# Binder variants against a lipoyl-binding domain-containing protein

The target is a lipoyl-binding domain-containing protein from Ignavibacteria.

Target sequence: MNDRKKLNIDYTVYETFLTKKFVNRKMYAPADPKKITAFIPGSIREIYVRKGQKVKEGDPLFILEAMKMRNSVYSPLNGKIKEVHMVSEQKVAKNQLLIEFE

Starting binder: GPPPTIIFINIPIIPKDSKDPIEIIGEIKITVWAKKKGSEKEIDKRALKVIKKARKEIRKQGYKMLPQVKYEAEIIQ

The two are predicted to dock like this:
Amino acid sequence: MNDRKKLNIDYTVYETFLTKKFVNRKMYAPADPKKITAFIPGSIREIYVRKGQKVKEGDPLFILEAMKMRNSVYSPLNGKIKEVHMVSEQKVAKNQLLIEFE
Amino acid sequence: GPPPTIIFINIPIIPKDSKDPIEIIGEIKITVWAKKKGSEKEIDKRALKVIKKARKEIRKQGYKMLPQVKYEAEIIQ
Repeated sequence: MNDRKKLNIDYTVYETFLTKKFVNRKMYAPADPKKITAFIPGSIREIYVRKGQKVKEGDPLFILEAMKMRNSVYSPLNGKIKEVHMVSEQKVAKNQLLIEFE
Repeated sequence: GPPPTIIFINIPIIPKDSKDPIEIIGEIKITVWAKKKGSEKEIDKRALKVIKKARKEIRKQGYKMLPQVKYEAEIIQ
């Protein structure tokens, strides 16, 4: 249970450390779950969705790069994309609206 | 050819039934060796694939991951 776990990725087994750690830290929840905004300023590197596309919770939406760290952003809900307000390689500001769900 | 790339992926996890994903209860660290193809798109593709498989395993264990996952790549000399 608290030993290393094997993770099968691309027919290759990786040993990972599954660390369960109680961190008393709260993350900001968005005020409107149907609006995805930029959490930090950065550059849009990839966009995986388009207007009218249906997505499920956990589907990839886009990649935002800030300070050499890449942030893969996933859908927090099941829904349909109403609008995509960004293009690849665009620089975006904190709290800039990027995706709206219907 | 380009040197090998290591991708470091940190996946914060929360309880599966959390009403409010504001409390992180742990994280999973994954190290992936990306052979000599270190282009940004290939790194992103590899990371997304690994995260997708990790998401399935995380759910099986009664957790879920945050909708934002950070990763970075380091070239090994």

All structures and binding effects described here are computed, and none is measured.

## The binder's helix and its strand edges

Round 1 changes binder glutamate 57 to isoleucine and tyrosine 71 to tryptophan. Per the model, binding moves downward relative to the starting design, which remains the parent, the best design so far. In the parent, helix residue Glu57 rests against target Leu7, while Tyr71, in the fourth strand, lies against target Arg70 and pairs with its backbone. The variant cannot be placed reliably. The larger indole ring may crowd the strand pairing, but either replacement could be responsible.

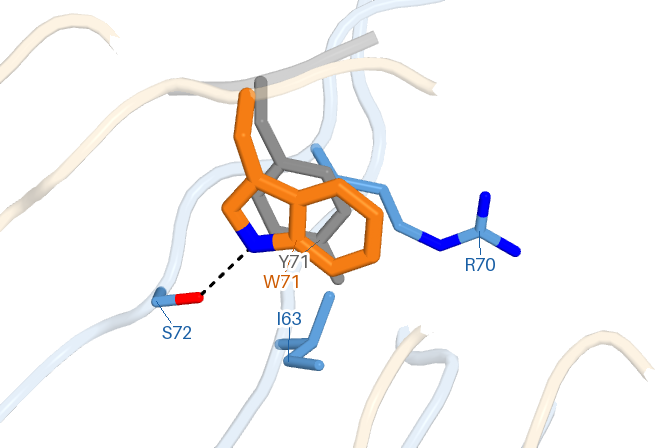
Binder tyrosine 71 to tryptophan, with the old side chain gray, the new one orange, and target Ile63, Arg70 and Ser72 blue. Dashes in these pictures mark polar contacts in a single prediction; a bond that most other predictions lack is treated as absent in the text.

Round 2 changes binder glutamate 72 to asparagine. Should it be adopted, the target is predicted to be held more weakly, so the parent stays. Glu72, in the fourth strand, leans on target Met69. Asparagine is shorter and uncharged, but the variant has no dependable bound structure, and the contacts do not explain the decline.

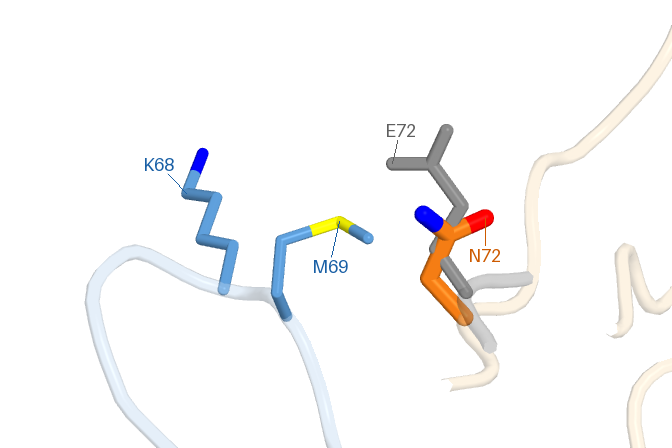
Binder glutamate 72 to asparagine, laid onto the parent's pose near target Lys68 and Met69.

In round 3, when binder arginine 55 goes to lysine and tyrosine 63 to glutamine, modelled contact with the target weakens, and neither is kept. Arg55 reaches from the helix to target Gly58 and Tyr74, whereas Tyr63, in the third strand, has no consistent target partner. The variant's placement is uncertain. Lysine retains the charge but lacks the flat guanidinium group, which may fit better against an aromatic ring.

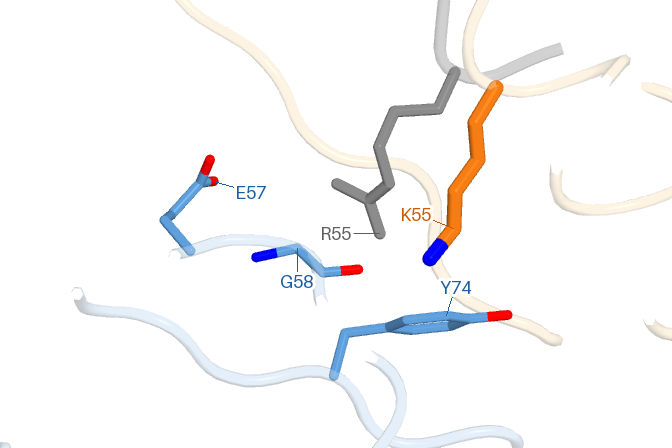
Binder arginine 55 to lysine, laid onto the parent's pose near target Glu57, Gly58 and Tyr74.

Round 4 changes binder isoleucine 25 to proline and valine 69 to isoleucine. Computed binding falls, and the parent stands. Ile25, in the second strand, only grazes target Lys20. Val69, in the fourth, pairs with the backbone of target Ser72 and sits against target Tyr74. No clear binding mode emerges for the variant. Proline, lacking an amide hydrogen, could disturb its strand, or isoleucine could overfill valine's space.

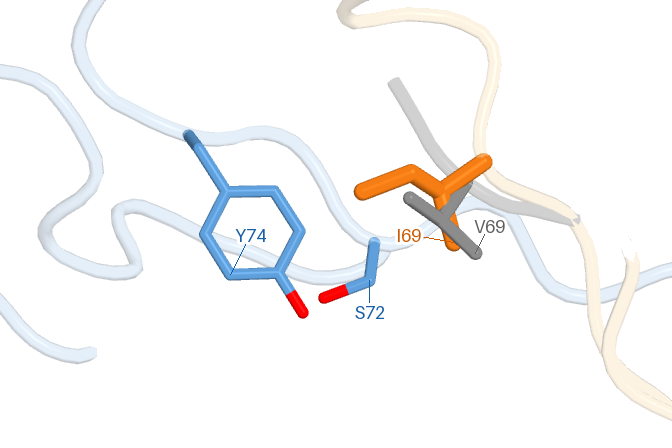
Binder valine 69 to isoleucine, laid onto the parent's pose near target Ser72 and Tyr74.

Round 5 takes binder arginine 55 to asparagine and lysine 70 to glycine. With both adopted, the expected hold on the target is weaker, so they are dropped. The parent's Arg55 meets target Gly58 and Tyr74, and its Lys70 lies along target Met69. The variant's contacts are unresolved, but both replacements remove side-chain surface, and glycine may also loosen the fourth strand.

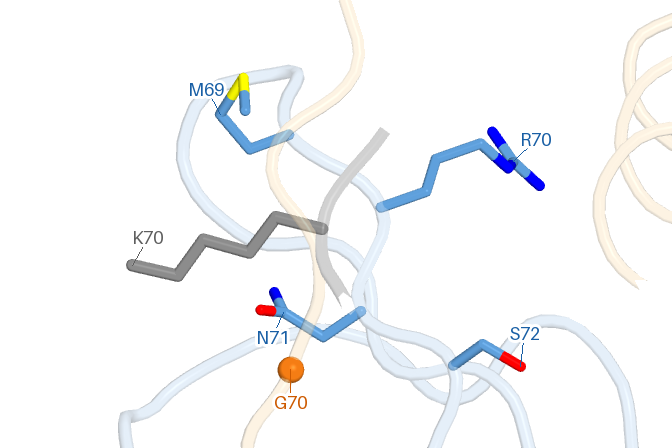
Binder lysine 70 to glycine, laid onto the parent's pose near target Met69, Arg70, Asn71 and Ser72.

In round 6, when binder valine 50 goes to tyrosine and glutamine 61 to isoleucine, contact is predicted to weaken, and the parent is retained. These helix positions touch the target's N-terminal loop, Val50 at target Ile9 and Gln61 at target Lys5. The model finds no convincing placement for the variant. A ring may be too bulky at position 50, and isoleucine gives up a polar group near a lysine, but the effects cannot be separated.

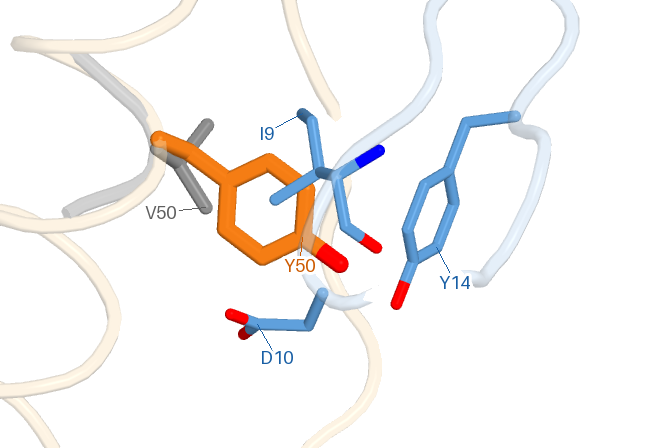
Binder valine 50 to tyrosine, laid onto the parent's pose near target Ile9, Asp10 and Tyr14.

## The target's N-terminal stretch and the strand around its Arg70

Round 7 changes binder isoleucine 30 to tyrosine and glycine 38 to leucine. Per the model, binding moves upward, and this variant becomes the parent. Ile30, in the second strand, has no lasting target contact, and Tyr30 just brushes target Tyr11. Loop position 38 has no regular partner before or after.

Elsewhere, binder Arg55 and Arg59 gain hydrogen bonds to the backbones of target Gly58 and Glu57, respectively, and the backbone of binder Val69 adds a bond to target Ser72. Binder Leu48 leaves target Tyr74, binder Glu57 leaves target Leu7, and binder Lys53 loses its salt bridge to target Asp10. The benefit may therefore be indirect, and neither replacement alone can be credited.

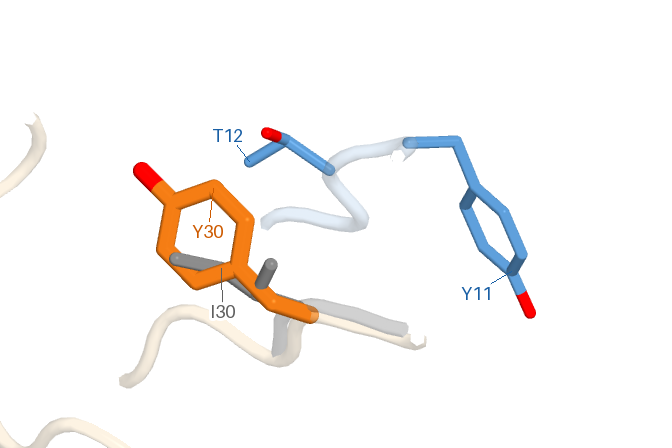
Binder isoleucine 30 to tyrosine near target Tyr11 and Thr12, with the old binder laid onto the new pose.

Round 8 changes binder arginine 46 to leucine and glutamate 72 to asparagine. Should both be adopted, the target is predicted to be held more tightly, and both carry forward. Helix residue Arg46 has no stable target contact, whereas Leu46 nestles against target Leu7 and Tyr11, natural partners for a nonpolar side chain. Asn72 keeps glutamate's contact with target Met69.

The binder also shifts on the target. Its Glu27 now pairs with the backbone of target Leu18, its Ile28 meets target Glu15 and Phe17, and its Arg55 loses the hydrogen bond to target Gly58. Since Asn72 alone fares worse in round 2, Leu46 is the likelier contributor, although the parents differ and it is never tried alone.

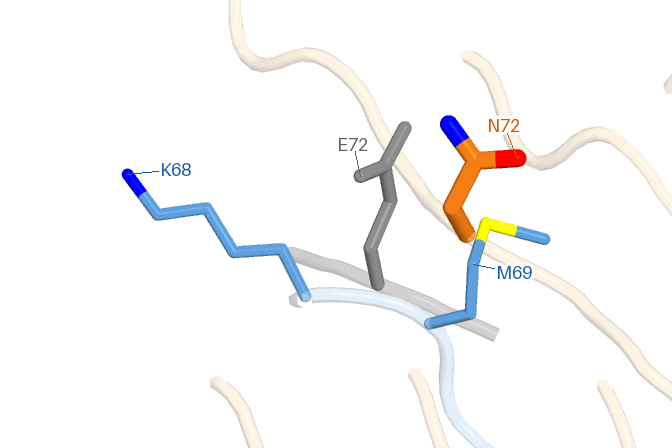
Binder glutamate 72 to asparagine beside target Lys68 and Met69.

In round 9, when binder glutamate 27 goes to leucine and lysine 64 to tyrosine, modelled contact weakens sharply, and neither is kept. Glu27 lies against target Leu18 and bonds to its backbone, and Lys64, in the third strand, forms a salt bridge with target Glu57. The variant has no trustworthy placement. Leucine could in principle keep a backbone bond, but tyrosine cannot supply the positive charge, so losing the salt bridge is a plausible cost.

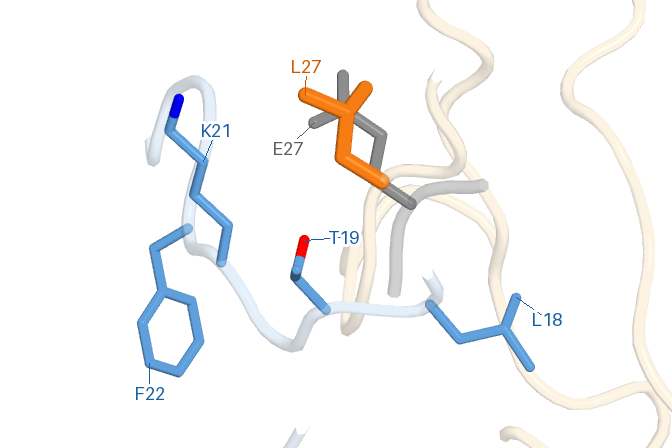
Binder glutamate 27 to leucine beside target Leu18, Thr19, Lys21 and Phe22.

Round 10 changes binder isoleucine 24 to tyrosine and lysine 41 to tyrosine. Computed binding moves far downward, leaving the parent in place. Ile24, in the second strand, rests on target Arg25 and pairs with its backbone, while helix residue Lys41 skims target Glu46. The new contacts cannot be read. An aromatic ring may fit poorly at 24, or a positive charge near that target glutamate may matter.

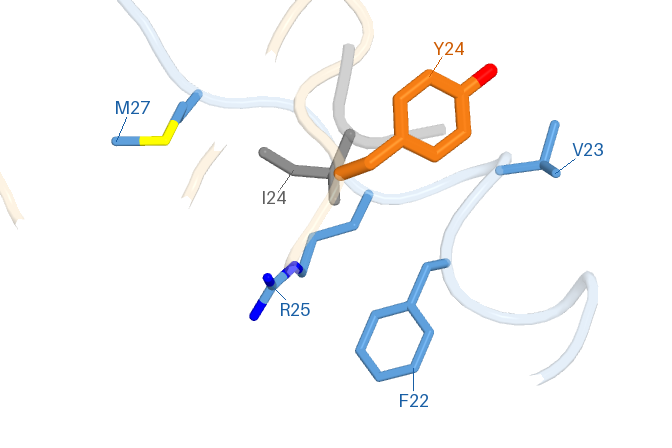
Binder isoleucine 24 to tyrosine, laid onto the parent's pose near target Phe22, Val23, Arg25 and Met27.

Round 11 takes binder lysine 70 to tyrosine and tyrosine 71 to glutamate. With both adopted, the expected hold is much weaker, and they are discarded. In the parent these residues lie against target Met69 and Arg70, respectively, and the variant's position is undetermined. Although glutamate complements arginine's charge, it offers less packing surface than tyrosine and is less suited to a strand, which may undermine the backbone pairing with target Arg70.

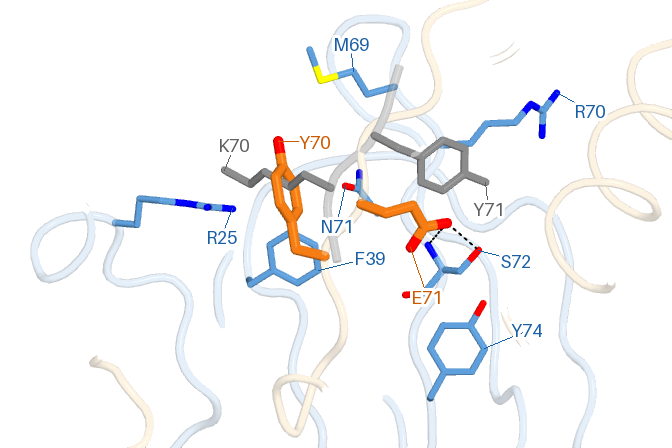
Binder lysine 70 to tyrosine and tyrosine 71 to glutamate, with target residues including Phe39, Met69, Arg70 and Ser72.

## The binder's loops and neighbouring contacts

In round 12, when binder lysine 35 goes to arginine and leucine 38 to proline, contact is predicted to weaken greatly, so the parent stays. Lys35 sits against target Asp10 and bonds to its backbone, and Leu38 by now touches target Ile9. The variant cannot be positioned with confidence. Arginine is a conservative replacement, so proline's restriction of the loop backbone seems the likelier cause, though it is not isolated.

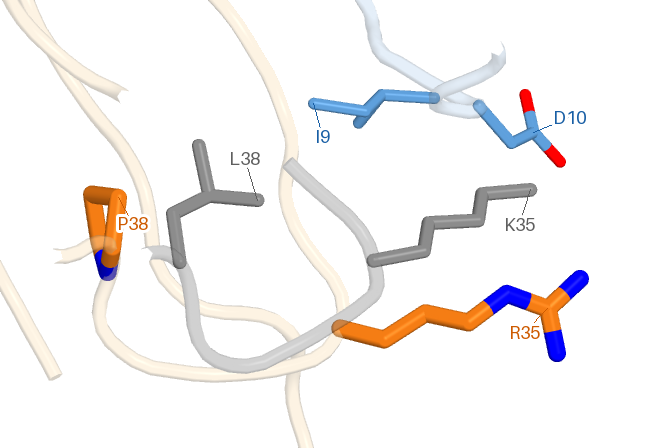
Binder lysine 35 to arginine and leucine 38 to proline, laid onto the parent's pose near target Ile9 and Asp10.

Round 13 changes binder proline 21 to aspartate and arginine 55 to leucine. Per the model, binding drops steeply, and neither carries forward. Loop residue Pro21 fits against target Lys26 and Tyr28, and binder Arg55 against target Gly58 and Tyr74. No reliable complex results. Aspartate probably suits an aromatic neighbour less well than proline's ring does. Every replacement of Arg55 so far accompanies a decline, though always alongside another change.

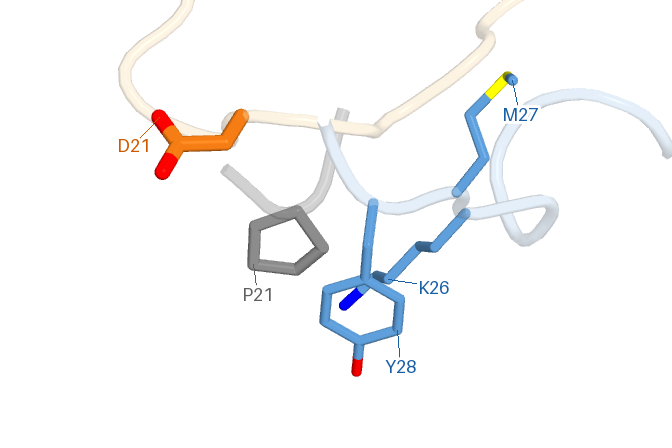
Binder proline 21 to aspartate, laid onto the parent's pose near target Lys26, Met27 and Tyr28.

Round 14 changes binder isoleucine 24 to glutamate. Should it be adopted, the target is expected to be held more tightly, and this variant becomes the parent. Glu24 gives up isoleucine's packing and backbone bond with target Arg25 and only lightly touches target Lys20, Lys21 and Val23. Binder Glu23 takes up contact with target Arg25, and binder Ile25 and Met65 meet target Val23 and Tyr74, respectively. Binder Asp20 loses its contacts with target Tyr28 and Ala29.

The predicted gain belongs to this single replacement. A negative charge plausibly suits this lysine-rich stretch of the target, and the rearranged neighbours may contribute.

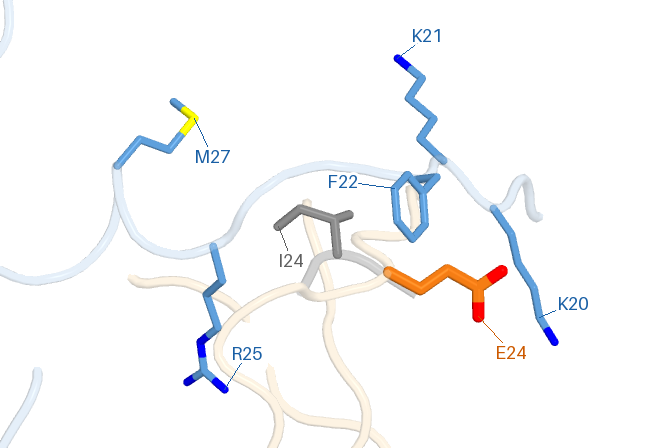
Binder isoleucine 24 to glutamate beside target Lys20, Lys21, Phe22 and Arg25.

In round 15, when binder leucine 38 goes to aspartate and isoleucine 51 to tyrosine, modelled contact weakens severely, and the parent stands. Leu38 touches target Ile9, and helix residue Ile51 presses on target Tyr74. The variant's arrangement is unclear. Aspartate would put a charge beside a nonpolar side chain, and tyrosine may crowd a target ring already flanked by binder Met65 and Val69.

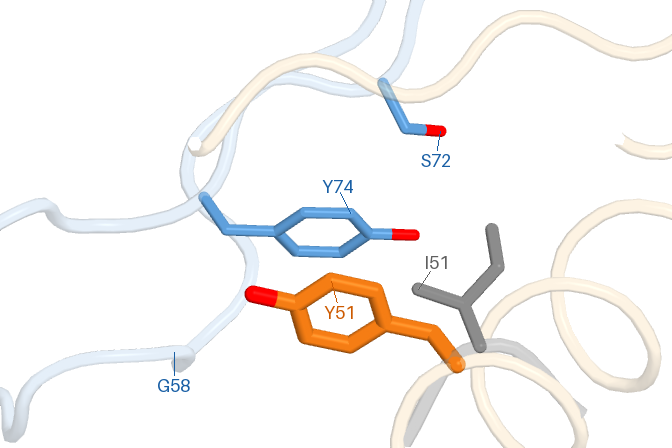
Binder isoleucine 51 to tyrosine beside target Gly58, Ser72 and Tyr74.

Round 16 changes binder glutamate 24 to proline and proline 67 to leucine. Computed binding moves far downward, and both are dropped. Of Glu24's light contacts, Pro24 retains only target Lys21. Leu67 keeps the loop's backbone bond with target Tyr74 and adds packing against that residue and target Pro76, while binder Gln68 gains target Phe39. However, binder Glu23, Ile25 and Leu66 lose target Arg25, Val23 and Tyr28, respectively. Losing the charge and disturbing the second strand may outweigh the added packing, though Leu67 could also be at fault.

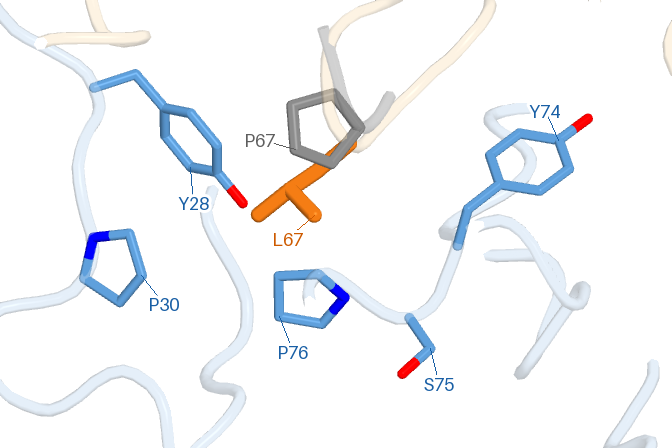
Binder proline 67 to leucine beside target Tyr28, Pro30, Tyr74 and Pro76.

## The whole interface

The best design is the round 14 variant, which carries Glu24, Tyr30, Leu38, Leu46 and Asn72. Its predicted binding ranks far above that of the start, and its interface is modelled with confidence.

Best binder: GPPPTIIFINIPIIPKDSKDPIEEIGEIKYTVWAKKKLSEKEIDKLALKVIKKARKEIRKQGYKMLPQVKYNAEIIQ

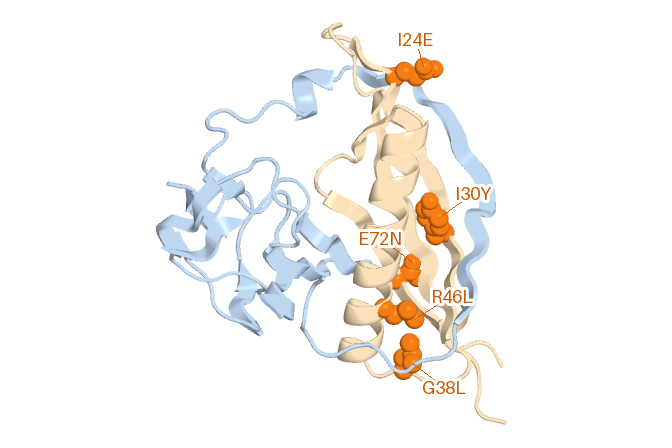
The whole final complex, with the target pale blue, the binder pale orange, and side chains that differ from the start as orange spheres.

The predictions favor a binder that pairs backbone to backbone with two stretches of the target. Binder positions 25 to 35 run along target Asp10 to Lys21, and binder Pro67, Val69 and Tyr71 pair with target Tyr74, Ser72 and Arg70.

Around this frame, they favor nonpolar side chains at binder 38 and 46, facing target Ile9, Leu7 and Tyr11, and an acidic one at 24, near the target's lysines. The best design also places Tyr30 against target Val13 and Glu15. It keeps the nonpolar Ile51, Met65 and Val69 around target Tyr74, Arg55 beside target Gly58, and the acidic Glu40 and Asp44 in salt bridges with target Arg70.

The predictions disfavor variants with proline at binder 24, 25 or 38, larger rings at 24, 50, 51 or 71, or acids at packing positions 21, 38 and 71. Each of these cautions comes from paired replacements, so it is less certain than the individually tested preference for glutamate over isoleucine at 24.